The target is a GFA family protein from Gammaproteobacteria, or possibly a single domain of one.

Target sequence: MSIDAGQEGGCQCGAIRFRLLREPVALYACHCQDCQKQSSSAFGISMWVAEDGIEFTGEKPSIFRALGSSGREKFGAFCSGCGTRLYHWGGGIRMGKSRTLSVKAGTLDDTSNIMPTSHIWTRSAQPWLKPLLDIGLCYAAGPESGEALMAQWRQAVTAGAKP

The binder is a 73-residue helical minibinder, starting from this sequence: QSEEDRLYDLISQNPMEIEDEFEKRGYTDDDFDRAFREFRDADRARRRGRRRGSGRMSPEAYDIFRRIIREIQ

Predicted starting complex, target first:
């Protein structure tokens, strides 16, 4: 399973669009209570993309401020016209000199290949998800490192590329 | 709206551009996080209606943000 450069996405109403210029370096599900609230669902799925690895067009998103479960300040971008959450960033994490964005994977036009390879904050996960979580890499709270999330994604992409 | 209110609104909607200006001016990521935490607490107090004068940014943080917002406008 892979998410390729050239894939597009955007908000529900189309006012904000994007195109991936490079493949995401991580894709994971967060089960913390804040992500449940922000997704109005069981979890949020984020893909990590360098700021220079994605191109946005259309309207500038509105900004909200959030605190992650770790207590670090995060900023979220959403479409004020339709409410779609597009990405968040914060904590000073960078890929080289480029800022890392956590793009909400469900904003891709084609969501058929989205498969999280890591699950974080699973101590807050909704119990009906246990069969899914038993077969995935899970962290009861935050991951040990961003490199760990990236390594799991790299392994999954490599395995999916081999028949 | 007061000058302070306009400044706070502009800060709240431009954090990525402000972060870039902090970097350009040689501030660290820790400097940005500290200043923006001051702003966050002050902005929350402003939105609730200030009580007893608490929840204001330091003069240093206020001045930094004011100068940066003028640059990016």
């Amino acid at each position: 399973m892979s998410i390729d450069a050239g894939q597009e996405g955007g908000c529900q109403c189309g006012a904000i669009r994007f195109r991936l210029l490079r493949e995401p370096v991580a894709l994971y599900a967060c089960h913390c209570q804040d992500c449940q609230k922000q997704s109005s669902s069981a979890f949020g799925i984020s893909m990590w993309v360098a700021e220079d690895g994605i191109e946005f067009t259309g309207e500038k998103p509105s900004i909200f401020r959030a605190l992650g479960s770790s207590g670090r300040e995060k900023f979220g971008a959403f479409c004020s016209g339709c409410g779609t959450r597009l990405y968040h960033w914060g904590g000073g994490i960078r890929m080289g000199k480029s800022r890392t964005l956590s793009v909400k994977a469900g904003t891709l036009d084609d969501t058929s290949n989205i498969m999280p390879t890591s699950h974080i904050w699973t101590r807050s996960a909704q119990p009906w998800l246990k069969p899914l979580l038993d077969i995935g890499l899970c962290y009861a709270a935050g991951p040990e490192s961003g490199e760990a999330l990236m390594a799991q994604w790299r392994q999954a992409v490599t395995a999916g590329a081999k028949p | 709206q007061s000058e302070e209110d306009r400044l706070y609104d502009l800060i709240s909607q431009n954090p990525m551009e402000i972060e870039d200006e902090f970097e350009k001016r040689g501030y660290t990521d820790d400097d940005f996080d500290r200043a923006f935490r001051e702003f966050r607490d002050a902005d929350r107090a402003r939105r609730r209606g200030r009580r007893r004068g608490s929840g204001r940014m330091s003069p240093e943080a206020y001045d930094i943000f004011r100068r940066i917002i003028r640059e990016i406008q």

The site lies mostly on target strands, where I63, F75 and W89 offer a hydrophobic surface amid charged residues such as K60, R65, R72, E73, R94 and R99. The structures and outcomes here all come from computation, and none has been checked by experiment. Each design is compared with the reference, the best so far, which at first is the starting sequence.

We begin with M to G at position 16, in the binder's second helix, where the methionine rests against target W89 and R99 and its backbone hydrogen-bonds to R99. I'd call this a predicted loser for binding. The complex cannot be modelled with confidence, perhaps because glycine removes the packing and also loosens the helix.

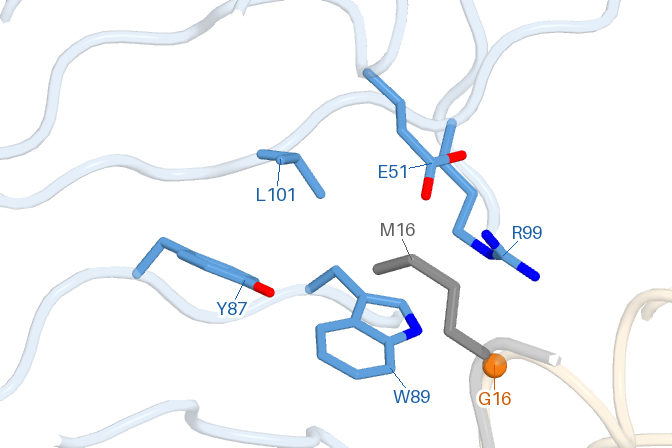
M to G at position 16 near target W89 and R99, with the old side chain gray, the new one orange and target residues blue. Throughout, dashed lines are the polar contacts of just the one model drawn; a bond that most other predictions lack is treated as absent in the text.

Next comes R to K at position 40, in the third helix, where the arginine forms a salt bridge with target E73. This variant seems, by prediction, to bind less strongly than the reference. No reliable placement emerges. Lysine keeps the charge, so arginine's reach or its flat guanidinium group may matter.

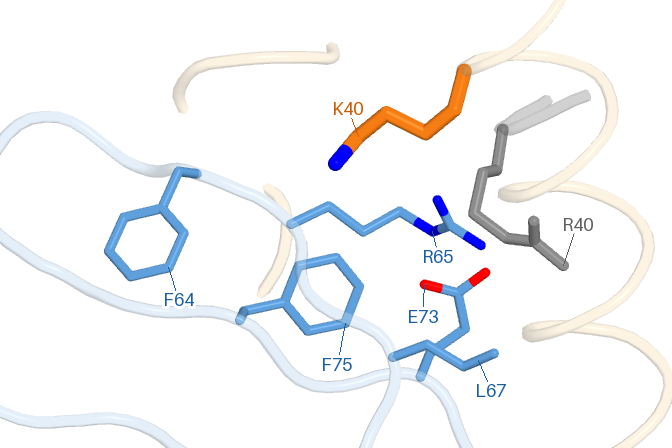
R to K at position 40, with target R65, L67 and E73.

With Q to Y at position 13, in the first helix, we replace a glutamine that leans on target I63 and hydrogen-bonds to its backbone. Against the reference, the mutation likely loses on predicted binding. The docking becomes uncertain; I suspect a rigid ring cannot reproduce the amide's approach to the strand.

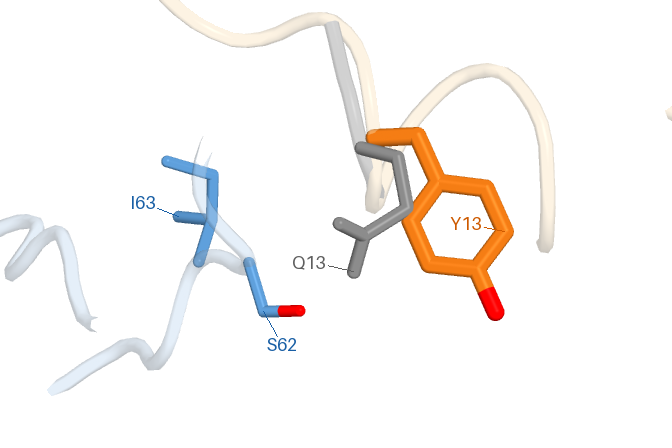
Q to Y at position 13, with target S62 and I63.

D to E at position 43 lengthens a third-helix aspartate that has no persistent contact with the target. Were the binder to take this on, the predicted result would be better binding. The glutamate forms a salt bridge with target R65, presumably thanks to its extra methylene, and binder D30 gains one with target R72. This design becomes the reference.

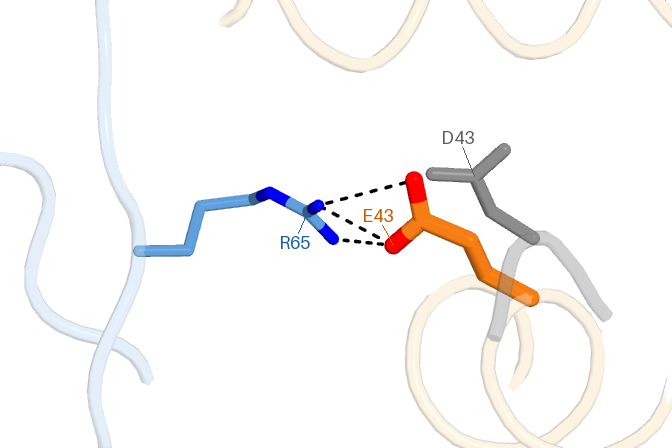
D to E at position 43, with target R65.

P to I at position 15 alters the start of the second helix, where proline nestles against target I63, F75 and W89. Benchmarked against the reference, the variant comes out lower for predicted binding. It has no dependable binding mode, which suggests that hydrophobicity cannot substitute for proline's compact ring and fixed backbone.

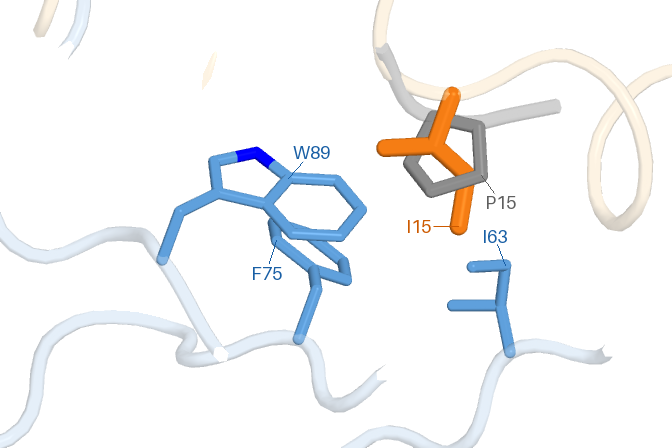
P to I at position 15, with target I63, F75 and W89.

E to F at position 19 replaces a second-helix glutamate that hydrogen-bonds to target W89 and pairs with R99. I'd expect this to be a loser for binding. The ring lies against target W89, R94 and R99, and binder F32 also reaches W89, but that packing apparently cannot repay the lost polar interactions.

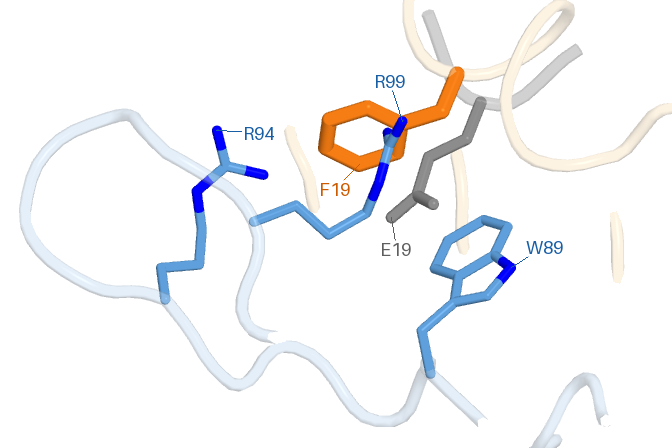
E to F at position 19, with target W89, R94 and R99.

A turn along that helix is E to L at position 23. The glutamate pairs with target R94 in the starting model but has no lasting contact in the current reference. It seems that this variant binds more strongly, as modelled. The leucine only grazes R94, while binder D29 settles against target G92 and binder M16 recovers its backbone hydrogen bond to R99. The benefit may therefore be indirect, through how the helices sit. The mutation joins E43 in the reference.

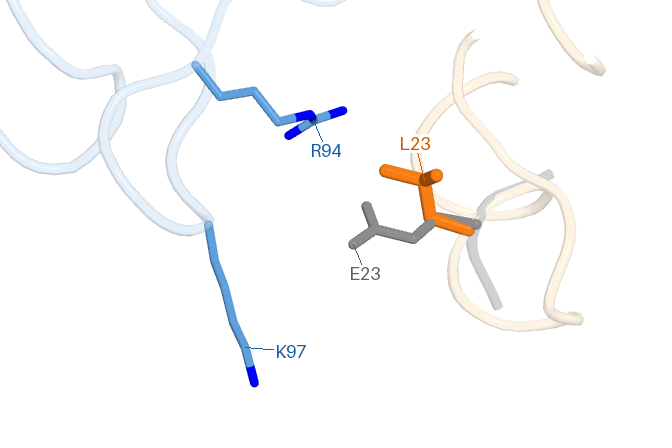
E to L at position 23, with target R94 and K97.

P to S at position 15 again replaces the proline lying on target I63, F75 and W89. Against the reference, it is predicted to lose heavily. As with isoleucine, no trustworthy complex appears. Serine supplies neither the ring's shape nor its nonpolar surface, which plausibly explains the loss.

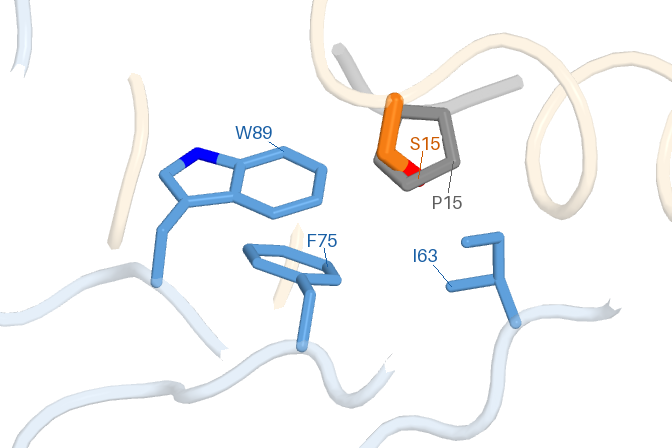
P to S at position 15, with target I63, F75 and W89.

F to S at position 39 shrinks a third-helix residue that just brushes target R65. Were the binder to adopt it, we would expect a loss of binding. The serine hydrogen-bonds to R65, as do binder S12 and the backbone of binder F36, but binder D29 lets go of target G92 and R94. The phenylalanine may support the binder's own fold, so that removing it shifts distant contacts.

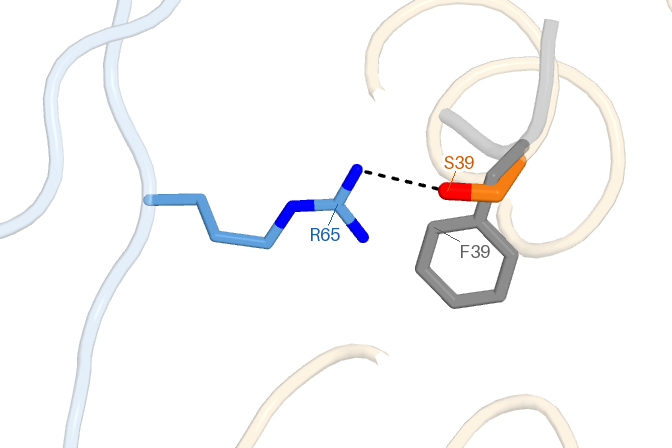
F to S at position 39, with target R65.

F to L at position 36 changes a third-helix ring that sits against target R65, E73 and F75. Compared with the reference, the variant falls far lower in predicted binding. The model cannot place it convincingly. Leucine is probably too small, and the wrong shape, to cover this surface.

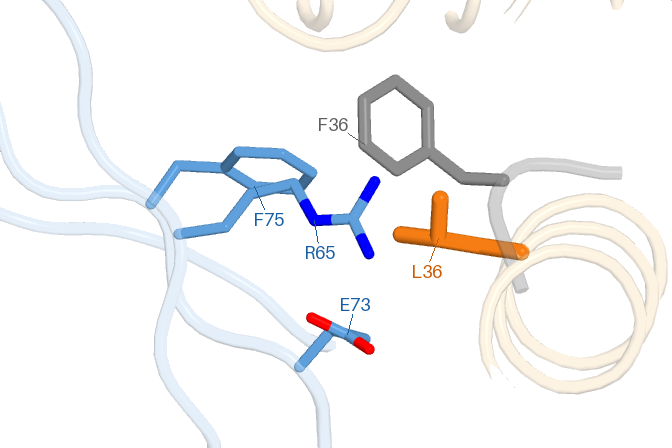
F to L at position 36, with target R65, E73 and F75.

R to K at position 40 returns on the updated reference, where the arginine touches target L67 as well as pairing with E73. I'd call it a heavy loser in the prediction. The placement is again unreliable, reinforcing the idea that positive charge alone is insufficient.

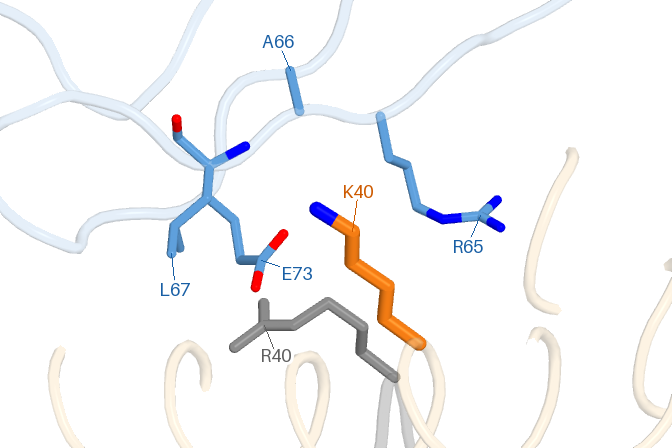
R to K at position 40, with target R65, L67 and E73.

E to W at position 19 replaces a glutamate that now bridges target R94 and R99. The variant appears to bind much less strongly in the model. Tryptophan lies against target W89 and R94, and binder M16 reaches target Y87 and L101, but the salt bridges vanish and binder D29 leaves target G92. As with phenylalanine, an aromatic seems a poor trade for an acid beside these arginines.

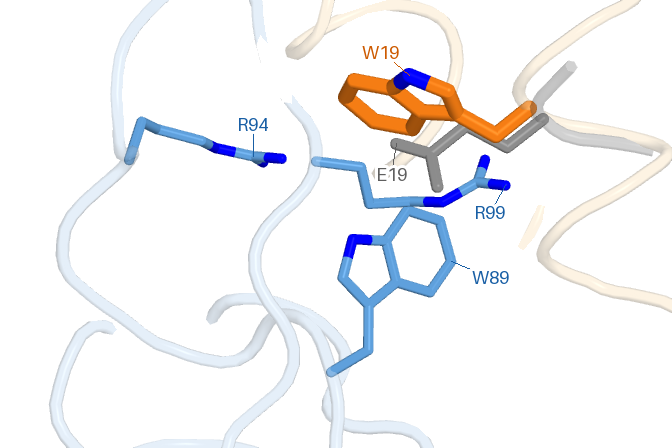
E to W at position 19, with target W89, R94 and R99.

Q to Y at position 13 also comes up again, with the glutamine still touching target I63 and bonding to its backbone. Against this reference, it likely loses by a wide predicted margin. The complex is once more unresolved, consistent with a need for the slimmer amide.

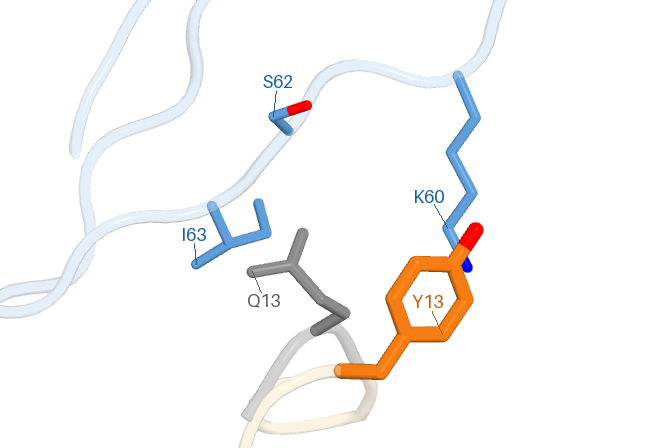
Q to Y at position 13, with target K60, S62 and I63.

D to E at position 29 extends a third-helix aspartate that tucks against target G92 and pairs with R94. Were the binder to carry it, the computed result would be a large loss of binding. The salt bridge survives, but the G92 contact goes, as does binder D33's contact with target R72. The longer side chain may hold the helix away from the target loop.

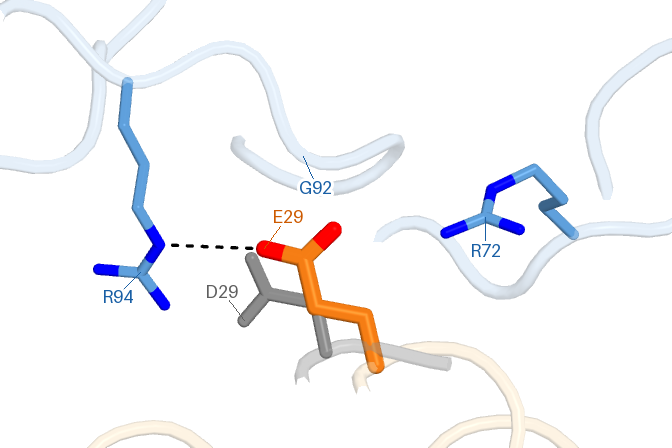
D to E at position 29, with target R72, G92 and R94.

E to F at position 43 replaces the glutamate paired with target R65. Set beside the reference, the variant comes out lower for predicted binding. The ring finds no stable partner, and binder R40 now lies close to target R65, putting like charges together. Like the original aspartate, phenylalanine fails to make the salt bridge, which is probably what this position contributes.

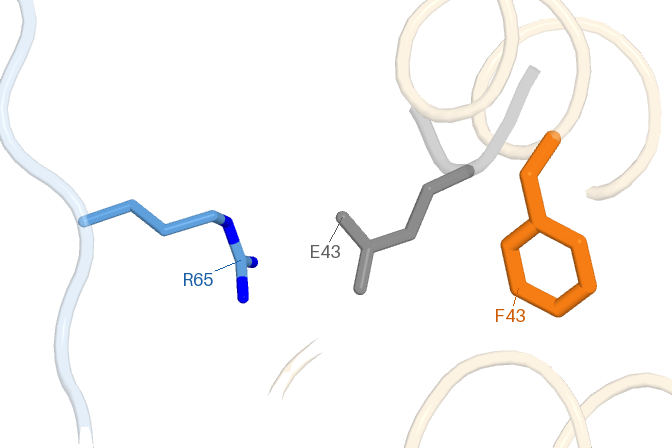
E to F at position 43, with target R65.

D to A at position 30 truncates the third-helix aspartate that pairs with target R72. I'd put this down as a predicted loser. Alanine makes no sustained contact, and binder D29 slips off target G92, so the salt bridge may help seat this end of the helix.

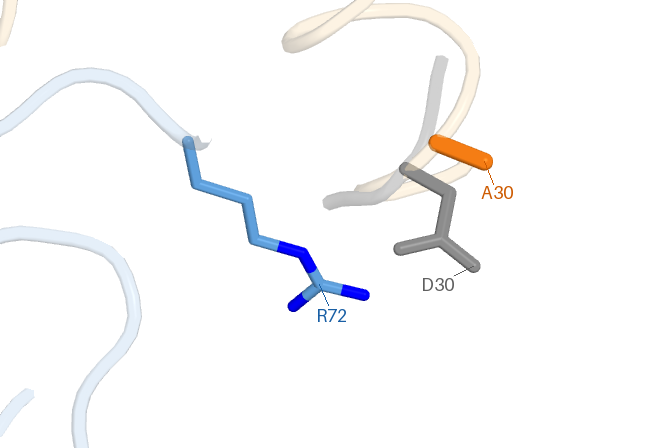
D to A at position 30, with target R72.

D to Y at position 33 replaces a third-helix aspartate that touches target R72 and hydrogen-bonds to the backbone of E73. This variant, it seems, binds far more strongly than the reference in the model. Tyrosine spreads across target R72, E73, F75, G90 and G91 and hydrogen-bonds to the G91 backbone. The glycines presumably leave room for a ring, which buries surface while still offering a polar partner. This design is the new reference.

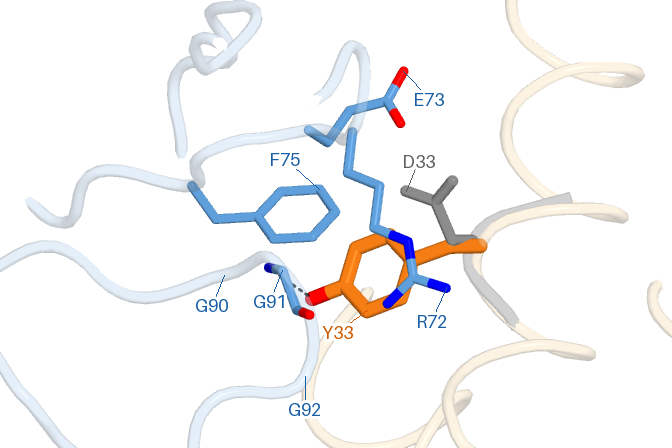
D to Y at position 33, with target R72, F75, G90 and G91.

F to M at position 39 revisits the ring that lightly touches target R65. Against the reference, the predicted outcome is a heavy loss. Methionine keeps no hold on the target. Binder Y8 and S12 bond to target R65, but binder Q13 and Y33 lose their hydrogen bonds to the backbone of target I63 and G91, respectively. As with serine, the spread of changes suggests that phenylalanine helps keep the helices in register.

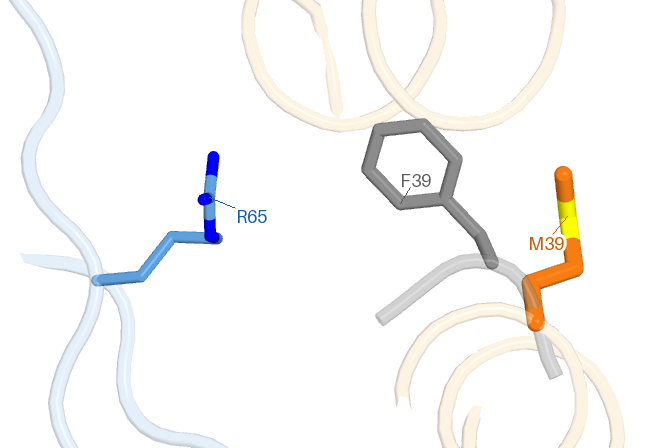
F to M at position 39, with target R65.

D to E at position 30 lengthens the acid paired with target R72. Were the binder to take it on, binding would be expected to weaken. The glutamate only skims R72, and binder D29, Y33 and R40 lose packing against target G92, F75 and E73, respectively. Taken with the alanine result, this suggests that both charge and length matter here.

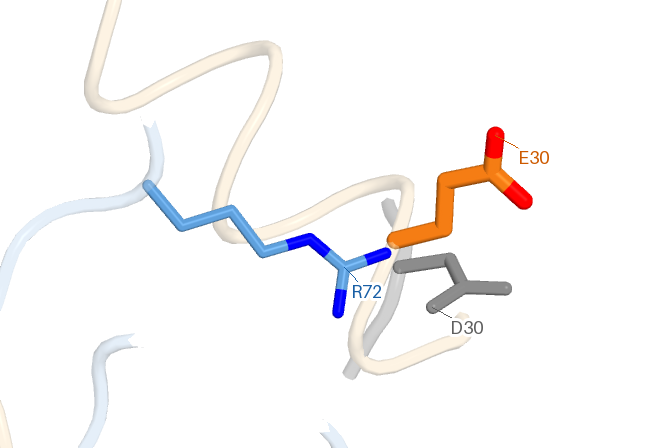
D to E at position 30, with target R72.

The best design overall combines D to E at position 43, E to L at position 23 and D to Y at position 33. Its predicted binding is far better than that of the start, and its interface is modelled with confidence.

Final sequence: QSEEDRLYDLISQNPMEIEDEFLKRGYTDDDFYRAFREFRDAERARRRGRRRGSGRMSPEAYDIFRRIIREIQ

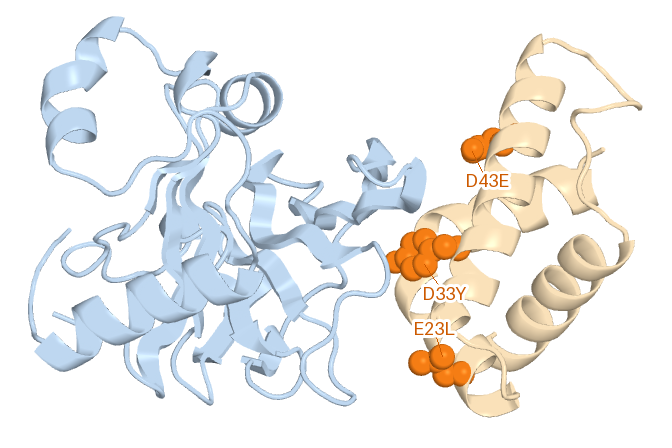
The final complex, with the target pale blue, the binder pale orange and the side chains that differ from the start as orange spheres.

For this target, the predictions favor close-fitting nonpolar side chains on the surface around its I63, F75 and W89: proline at binder position 15, methionine at 16 and phenylalanine at 36, with a tyrosine at 33 reaching toward the target's G91. They also favor glutamine at binder position 13 against the target's I63 backbone, and arginine at 40 against its E73.

Around that centre, the models prefer acids of the appropriate length facing the target's arginines: glutamate at binder position 19 for R94 and R99, aspartate at 29 for R94, aspartate at 30 for R72 and glutamate at 43 for R65. Binder L23 and F39 are favored too, although they hardly meet the target. What the predictions discourage is trading those salt bridges for aromatic bulk, or assuming that lysine for arginine, glutamate for aspartate or leucine for phenylalanine will preserve an existing fit.